Interviewer: A phenylalanine near the end of the chain stands out in this site, on an mRNA interferase from the Parcubacteria group.

The target is: MTNKLELQFGDIVWAEFAPSVAHRYQDKRLAVVIQSAKPLEKSRLVTVIPLSSLVEEKGEDDIMIFADLKNKLKQDAIAKVYCISSFDHSRFTKKIGSVSPKVSADIKKYLERHFGI

The starting minibinder is: SEEEEEFVEEQAAIAEAVLDLLGVDDEEVREELMSEFRERAAEHFGDEELAMEVMRAILREAARIVREENQ

This is the structural model for those sequences.
Amino acid sequence: MTNKLELQFGDIVWAEFAPSVAHRYQDKRLAVVIQSAKPLEKSRLVTVIPLSSLVEEKGEDDIMIFADLKNKLKQDAIAKVYCISSFDHSRFTKKIGSVSPKVSADIKKYLERHFGI
Amino acid sequence: SEEEEEFVEEQAAIAEAVLDLLGVDDEEVREELMSEFRERAAEHFGDEELAMEVMRAILREAARIVREENQ
């Protein structure tokens, strides 16, 4: 593969998720990139938090993201921090937008709480 | 196995991304943490939820130690 997406923290991308214990079938879904720009430039793996449109299922580890012109979401979503995952660069096909600075700050706070740091 | 190695590296990549995001920059501390993360991920191969809980425990202990050194 000769062309890679330029990915930065806070980018919203389409991602192909592999089946896991929590998922019984292959799933394509939006996700937020959480790796810093420096590791993304040198690493083949990208770490992401998946988005879900089922906002009514929001729990304490989920971040509300309201659709807006910068993030280009078609509908409101929740970022499911507990489902943080890492996959090869080839799983990510298209950047659609970016989260706001407030959502970026919330991601850090929710990760600190999720991992008890 | 090849599957075990892939799982370990995927878990380790999550841990490393979290350390980067939260500003844990000490190379010696990071190397020790990453070695422990990989060892524990291999121990819990095939159980993503348990591997994540162990990662949480390691990160909490690391944060506790860092705060104590800064006092």

How do they meet?

Designer: That residue, the target's Phe115, is surrounded by binder Val18 from helix 1 and Met52, Met55, Arg56, Leu59 and Arg60 from helix 3. Helix 1 also crosses the target's strands. Every structure and binding effect here is a model's prediction, plausible perhaps, but unmeasured.

Interviewer: Each mutant is built on the best design so far, the incumbent, and compared with it. What about binder Leu59→Met, against the target's Phe115?

Designer: Predicted binding is improved, so Met59 stays. It keeps that contact, although binder Arg67 loses a hydrogen bond to the target's Ile117. The flexible methionine may settle more comfortably against the ring.

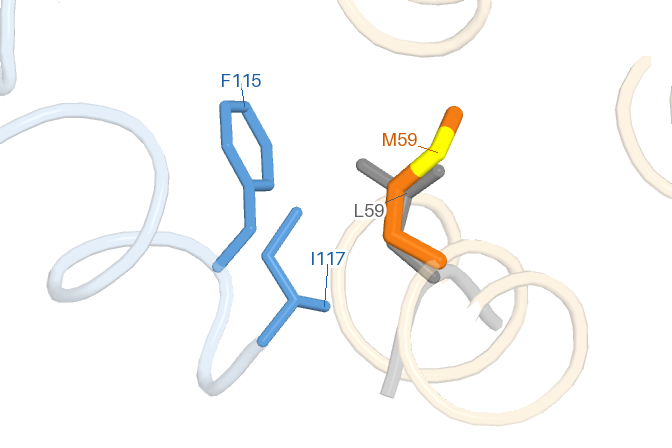
Leu59→Met near target Phe115 and Ile117, with the old side chain gray, the new one orange and target residues blue. These views use one predicted model apiece and draw its polar contacts as dashes; the text follows the consensus of the predictions, so the two can differ.

Interviewer: And Glu10→Pro, Leu21→Gln and Glu48→Asp? Glu10 grazes target Leu45 and Ser86, Leu21 meets target Lys108 and Leu111, and Glu48 meets target Ala22 and His23.

Designer: Predicted binding is sharply reduced, and no reliable pose emerges. Proline could disrupt helix 1, and glutamine makes a hydrophobic contact polar, but their effects can't be separated.

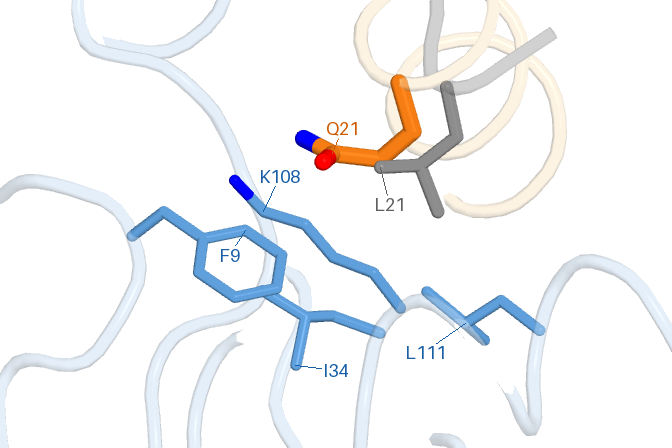
Leu21→Gln near target Phe9, Ile34, Lys108 and Leu111.

Interviewer: Take Glu49→Thr with Arg56→Asn. Glu49 skims the target's Tyr82, while Arg56 touches its Phe115 and hydrogen-bonds to its His114 backbone.

Designer: The pair is expected to hurt. Asn56 keeps the hydrogen bond but leaves Phe115, Thr49 has no lasting contact, and the binder shifts. Arginine's reach may matter.

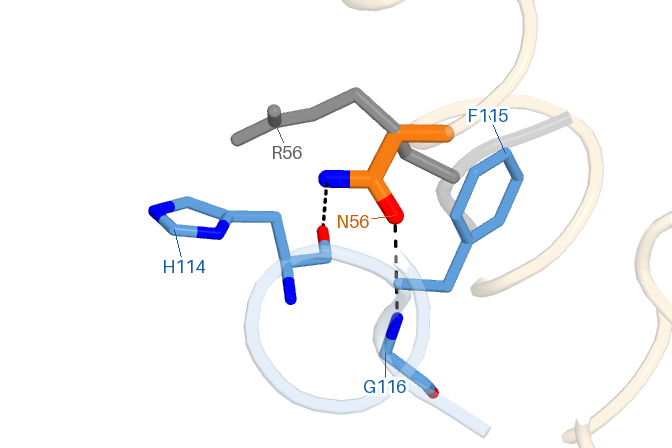
Arg56→Asn beside target His114, Phe115 and Gly116.

Interviewer: What of Glu6→Tyr, Leu22→Ala and Ala42→Arg? Only Leu22 has a regular contact, with target Ile117.

Designer: They are predicted to strengthen binding, and all three carry forward. Tyr6 brushes target Arg91, and Arg42 stays clear. Ala22 still touches Ile117, which binder Leu21 now reaches too. The smaller residue may make room, though no mutation is isolated.

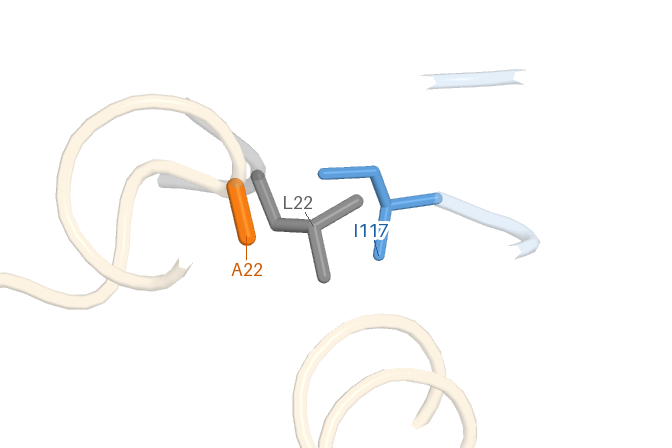
Leu22→Ala beside target Ile117.

Interviewer: Suppose Ala22→Leu, on target Ile117, comes with Met55→Leu, on target Phe115?

Designer: That is predicted to weaken binding greatly. Both leucines keep those partners, but binder Leu21 loses Ile117. This fits crowding at position 22, although Leu55 could also be responsible.

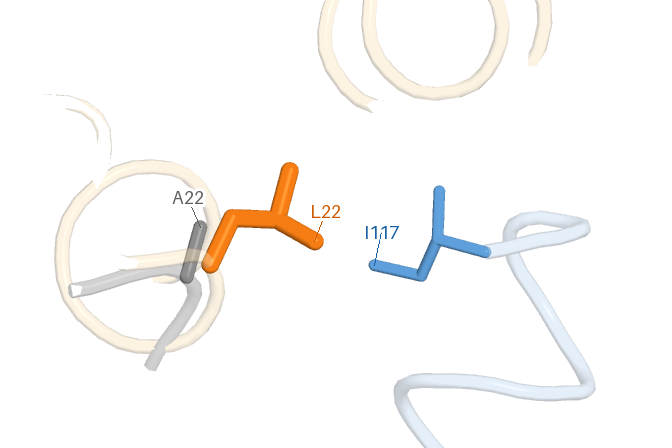
Ala22→Leu beside target Ile117.

Interviewer: How about Phe7→Trp, Ile14→Gln and Arg60→Asn? Phe7 has no regular partner, Ile14 rests on target Ile84 and Ser85, and Arg60 grazes target Phe115 and Gly116.

Designer: Predicted binding is much reduced. Those positions keep their contacts, but binder Leu21 loses target Glu112 and Ile117. One possible cost is placing a polar amide against Ile84.

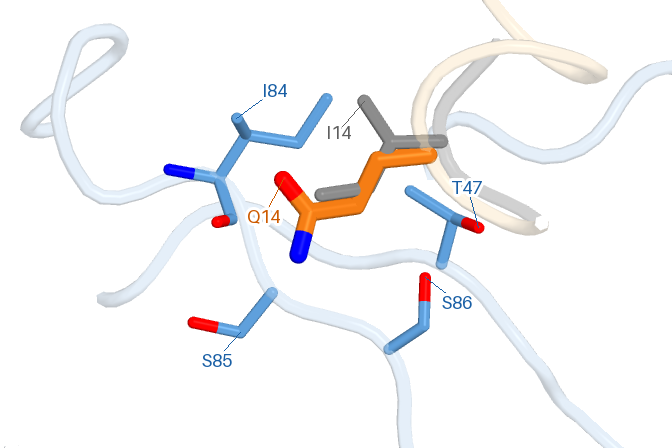
Ile14→Gln near target Thr47, Ile84, Ser85 and Ser86.

Interviewer: Consider Phe7→Tyr, Ala13→Thr and Asp20→Ser. Phe7 is off the interface. Ala13 touches target Leu45 and makes a backbone hydrogen bond with target Thr47. Asp20 hydrogen-bonds to target Ser36 and forms a salt bridge with target Lys38.

Designer: Together they are expected to hurt badly, and the model can't place the binder with confidence. Branched threonine may crowd a close approach, and serine lacks the charge to pair with Lys38.

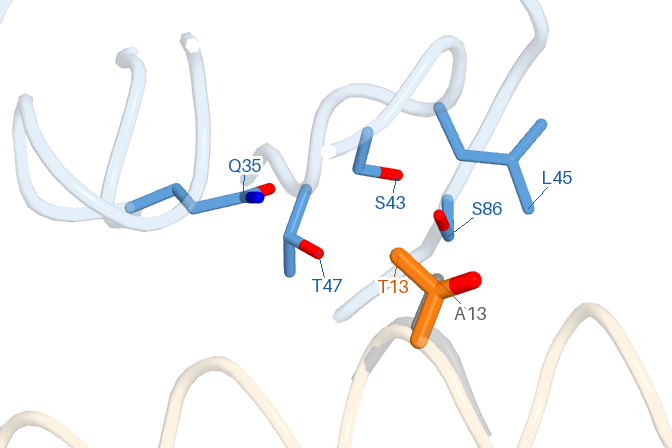
Ala13→Thr near target Gln35, Leu45, Thr47 and Ser86.

Interviewer: And Met52→Lys alone, where methionine lies against the target's Phe115?

Designer: Predicted binding is drastically reduced, with no dependable pose. Lysine is similar in length, so the likely problem is burying its charge in a hydrophobic cluster.

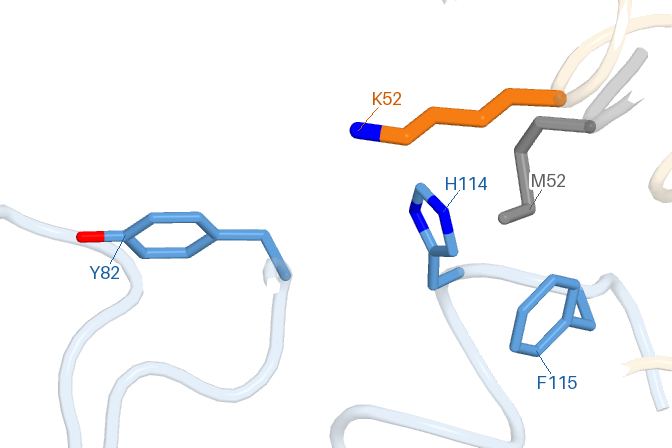
Met52→Lys near target Tyr82, His114 and Phe115.

Interviewer: What does Leu21→Lys do? The leucine touches target Lys108, Leu111, Glu112 and Ile117.

Designer: It is predicted to weaken binding severely, leaving the pose uncertain. Despite its charged neighbors, this spot seems to need a nonpolar side chain, consistent with the earlier mutant containing Gln21.

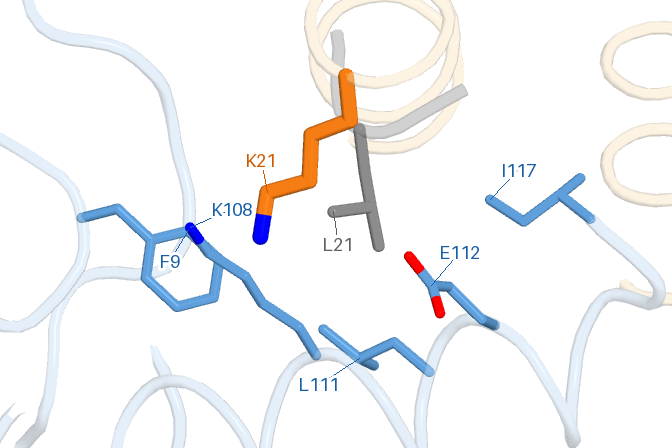
Leu21→Lys, overlaid on the incumbent's pose, near target Lys108, Leu111, Glu112 and Ile117.

Interviewer: Now Val18→Phe and Arg60→Ala. Val18 sits against target Phe115, and Arg60 only brushes that residue and target Gly116.

Designer: Expect these to hurt a great deal. No convincing complex is predicted. A rigid ring may be too bulky at position 18, though removing the arginine could contribute.

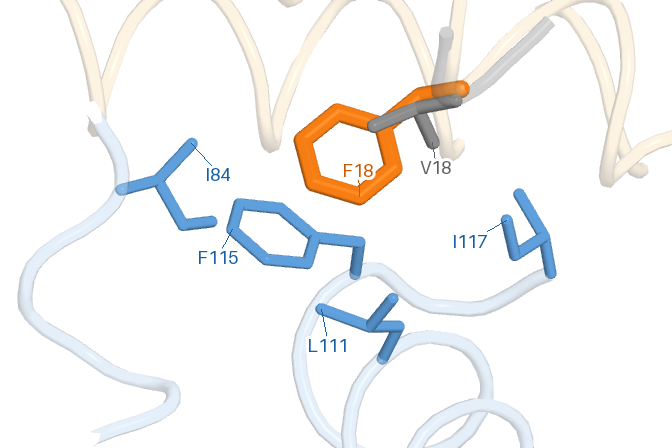
Val18→Phe among target Ile84, Leu111, Phe115 and Ile117.

Interviewer: What about Asp20→Arg, Arg30→Lys and Ala63→Arg? Asp20 pairs with target Ser36 and Lys38, Arg30 lies near that same lysine, and Ala63 touches target Ile117.

Designer: Predicted binding is heavily reduced, without a trustworthy pose. Arg20 would face a like charge, and Arg63 would put bulk and charge beside a hydrophobic residue. Either might suffice.

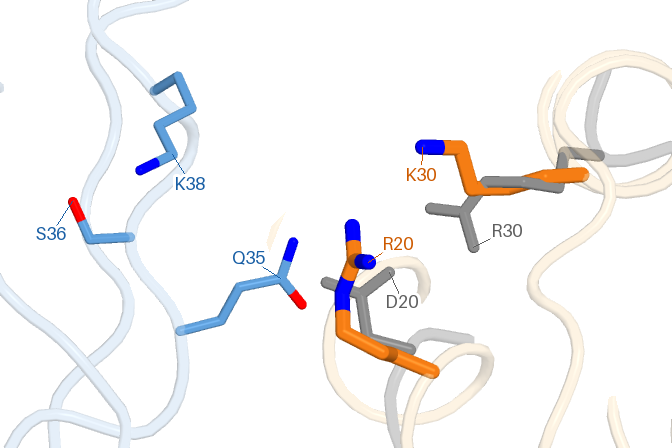
Asp20→Arg and Arg30→Lys near target Gln35, Ser36 and Lys38.

Interviewer: And Asp20→Gln by itself, at that contact with the target's Ser36 and Lys38?

Designer: It is predicted to weaken binding. Gln20 loses both interactions and merely skims target Gln35. A short, negative side chain apparently suits this spot, and neither earlier replacement offered one.

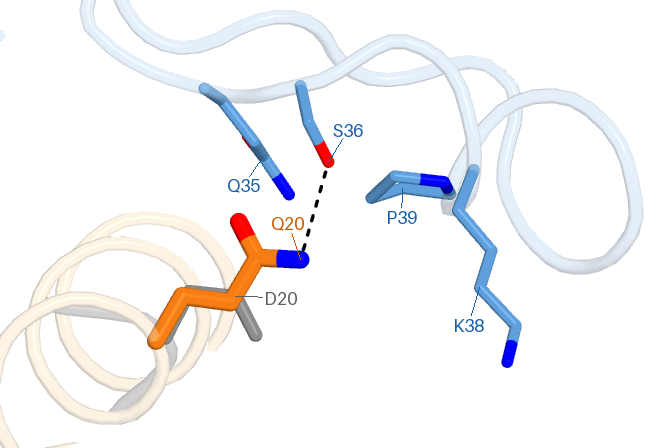
Asp20→Gln near target Gln35, Ser36, Lys38 and Pro39.

Interviewer: Take Arg56→Thr, where arginine hydrogen-bonds to the target's His114 backbone and touches its Phe115.

Designer: Predicted binding is greatly reduced. Thr56 touches Phe115 but loses the hydrogen bond. The binder moves, and its Leu21 leaves target Lys108, Glu112 and Ile117. The bond may anchor the pose, which would fit the milder loss when Asn56 preserves it.

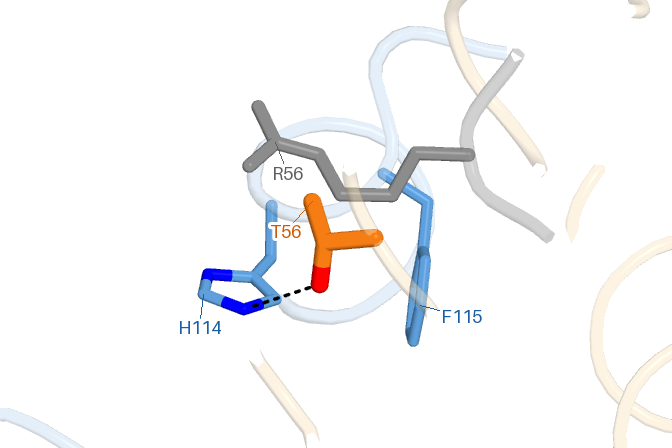
Arg56→Thr beside target His114 and Phe115.

Interviewer: How do Glu10→Gln and Val18→Leu fare? Glu10 grazes target Leu45 and Ser86, and Val18 meets target Phe115.

Designer: They are expected to help, and both join the incumbent. Gln10 hydrogen-bonds to the Ser86 backbone, plausibly because an amide can donate where a carboxylate can't. Leu18 spans target Phe115 and Ile117, perhaps filling space without a ring's bulk. Binder Tyr6 now touches target Leu45 and bonds to the target's Asp88 backbone. Meanwhile, binder Ala13 and Ala17 release target Thr47, and Ala17 gains a backbone hydrogen bond with target Gln35.

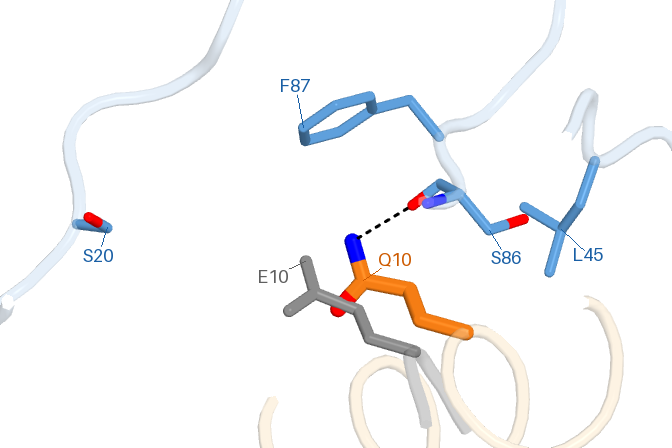
Glu10→Gln near target Leu45, Ser86 and Phe87.

Interviewer: And Ala15→Leu, Glu43→Gly and Met59→Leu? Only Met59 engages the target, at Phe115 and Ile117.

Designer: Predicted binding is essentially unchanged, so the incumbent stays. Leu59 keeps both contacts, and the other two make none consistently. Methionine's earlier advantage may depend on its surroundings, or be offset here.

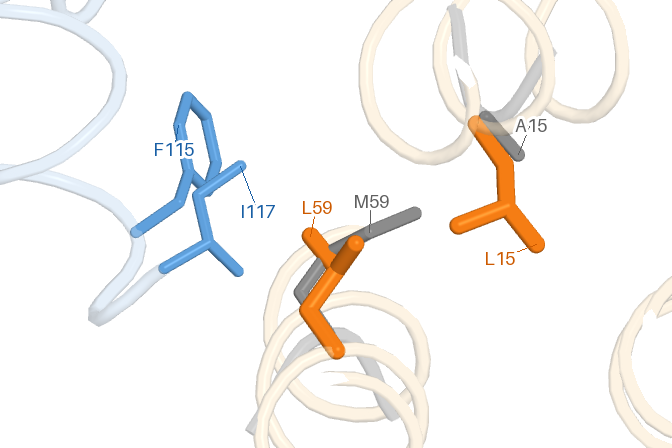
Met59→Leu and Ala15→Leu, shown with target Phe115 and Ile117.

Interviewer: What about Ala17→Val, Glu39→Ala and Met55→His? Ala17 touches and hydrogen-bonds to target Gln35, Glu39 has no regular partner, and Met55 rests on target Phe115.

Designer: This set is expected to hurt. Val17 touches target Ile34, Gln35 and Thr47, His55 keeps Phe115, and Ala39 stays clear. Binder positions 17 and 20 both lose hydrogen bonds to Gln35, which might be a cost.

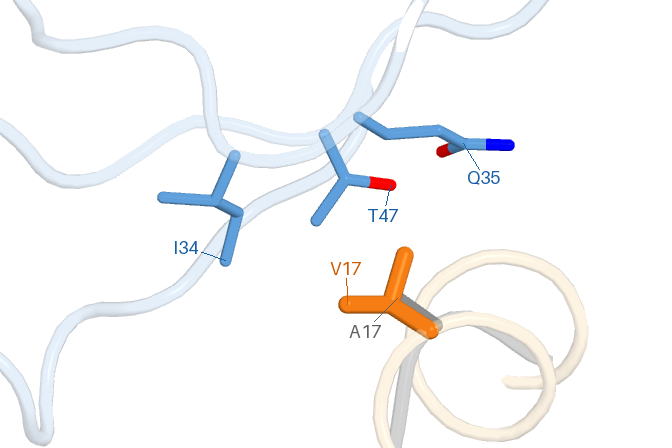
Ala17→Val near target Ile34, Gln35 and Thr47.

Interviewer: And Ala17→Val and Met55→His, at those same contacts, with Leu50→Gly, which is off the interface?

Designer: Predicted binding is improved, and all three are kept. Val17 and His55 make the same contacts as in the previous mutant, the same hydrogen bonds go, and binder Arg56 leaves target Phe115. So those lost bonds can't alone explain the previous result. The two mutants differ only at binder positions 39 and 50, and the contacts don't explain the reversal.

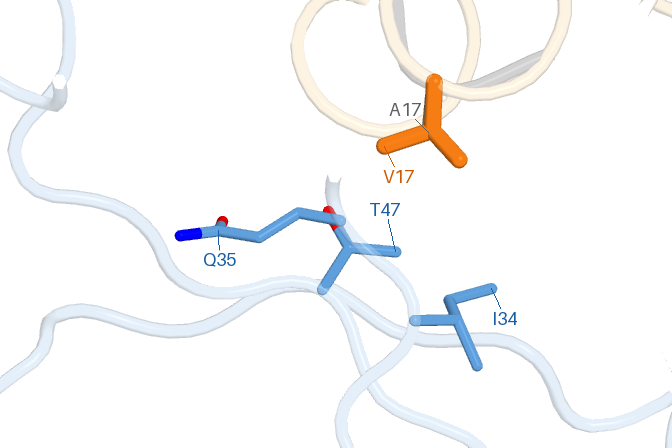
Ala17→Val, in the mutant containing Gly50, near target Ile34, Gln35 and Thr47.

Interviewer: Consider Gln10→Ser, Leu18→Ile and Met59→Glu. Gln10 bonds to the target's Ser86 backbone, while Leu18 and Met59 each touch target Phe115 and Ile117.

Designer: The combination is predicted to weaken binding considerably. Ser10 loses its hydrogen bond, Ile18 and Glu59 both lose Ile117, and the pose changes. Binder Tyr6 also releases target Asp88. Shorter reach and a charge in the hydrophobic cluster are both plausible causes.

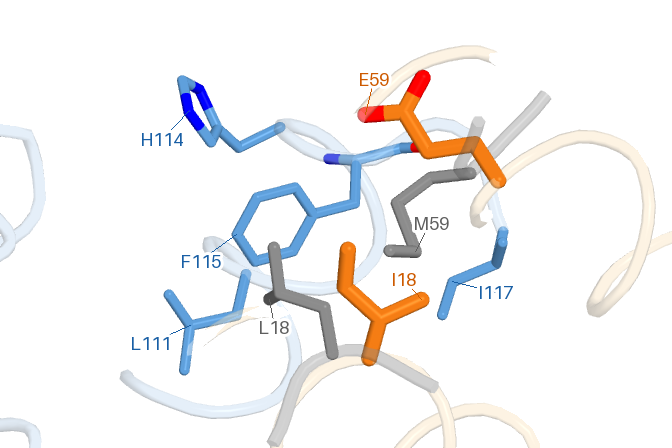
Met59→Glu and Leu18→Ile near target Leu111, His114, Phe115 and Ile117.

Interviewer: And Gln10→Gly alone, at that hydrogen bond to the target's Ser86?

Designer: Predicted binding is reduced. Gly10 hardly reaches target Leu45 and Ser86, and both its hydrogen bond and binder Tyr6's bond to target Asp88 disappear. Glutamine probably steadies this end of the interface, and glycine may also loosen the helix.

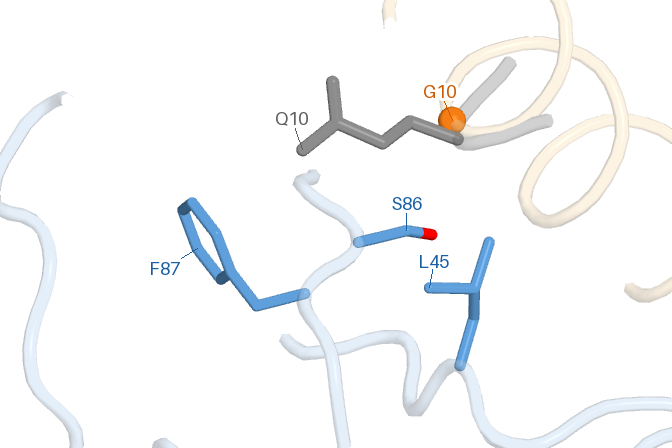
Gln10→Gly near target Leu45, Ser86 and Phe87.

Interviewer: Which design comes out best overall?

Designer: The one that gains Val17, Gly50 and His55, retaining Tyr6, Gln10, Leu18, Ala22, Arg42 and Met59. Its predicted binding is far better than the start's, with a confidently modelled interface.

Its sequence is: SEEEEYFVEQQAAIAEVLLDLAGVDDEEVREELMSEFRERAREHFGDEEGAMEVHRAIMREAARIVREENQ

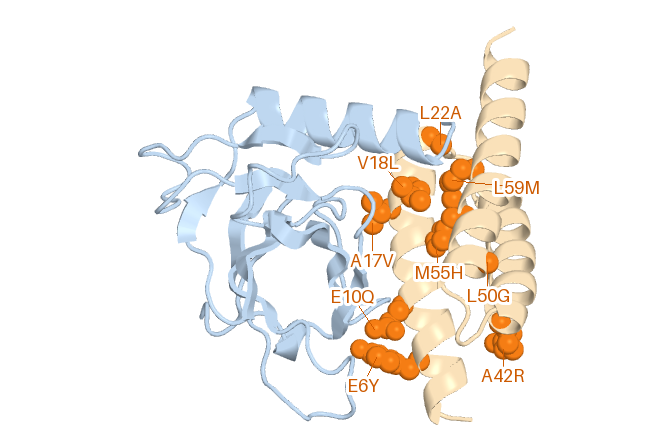
The final complex, with the target pale blue, the binder pale orange and side chains that differ from the start as orange spheres.

Interviewer: So what does this target want from a binder?

Designer: The predictions favor a largely nonpolar enclosure for its Phe115 and Ile117. Binder Leu18 and Met59 touch both, Met52 and His55 flank Phe115, and small alanines at 22 and 63 meet Ile117. Binder Leu21 extends that patch to target Leu111. Along the strands, binder Ala13, Ile14 and Val17 cover target Leu45, Ile84 and Thr47.

Around the edges, they favor polar groups with the right reach: binder Arg56 to target His114, and Gln10 and Tyr6 to the backbones of target Ser86 and Asp88. Aspartate is preferred at binder position 20, although its salt bridge to target Lys38 is absent from the final model.

They argue against lysine at binder positions 21 and 52, and against shortening 10 or 56. More tentatively, since the mutations come in groups, avoid bulk at 13, 22 and 63, a ring at 18, a polar residue at 14 and a charge at 59.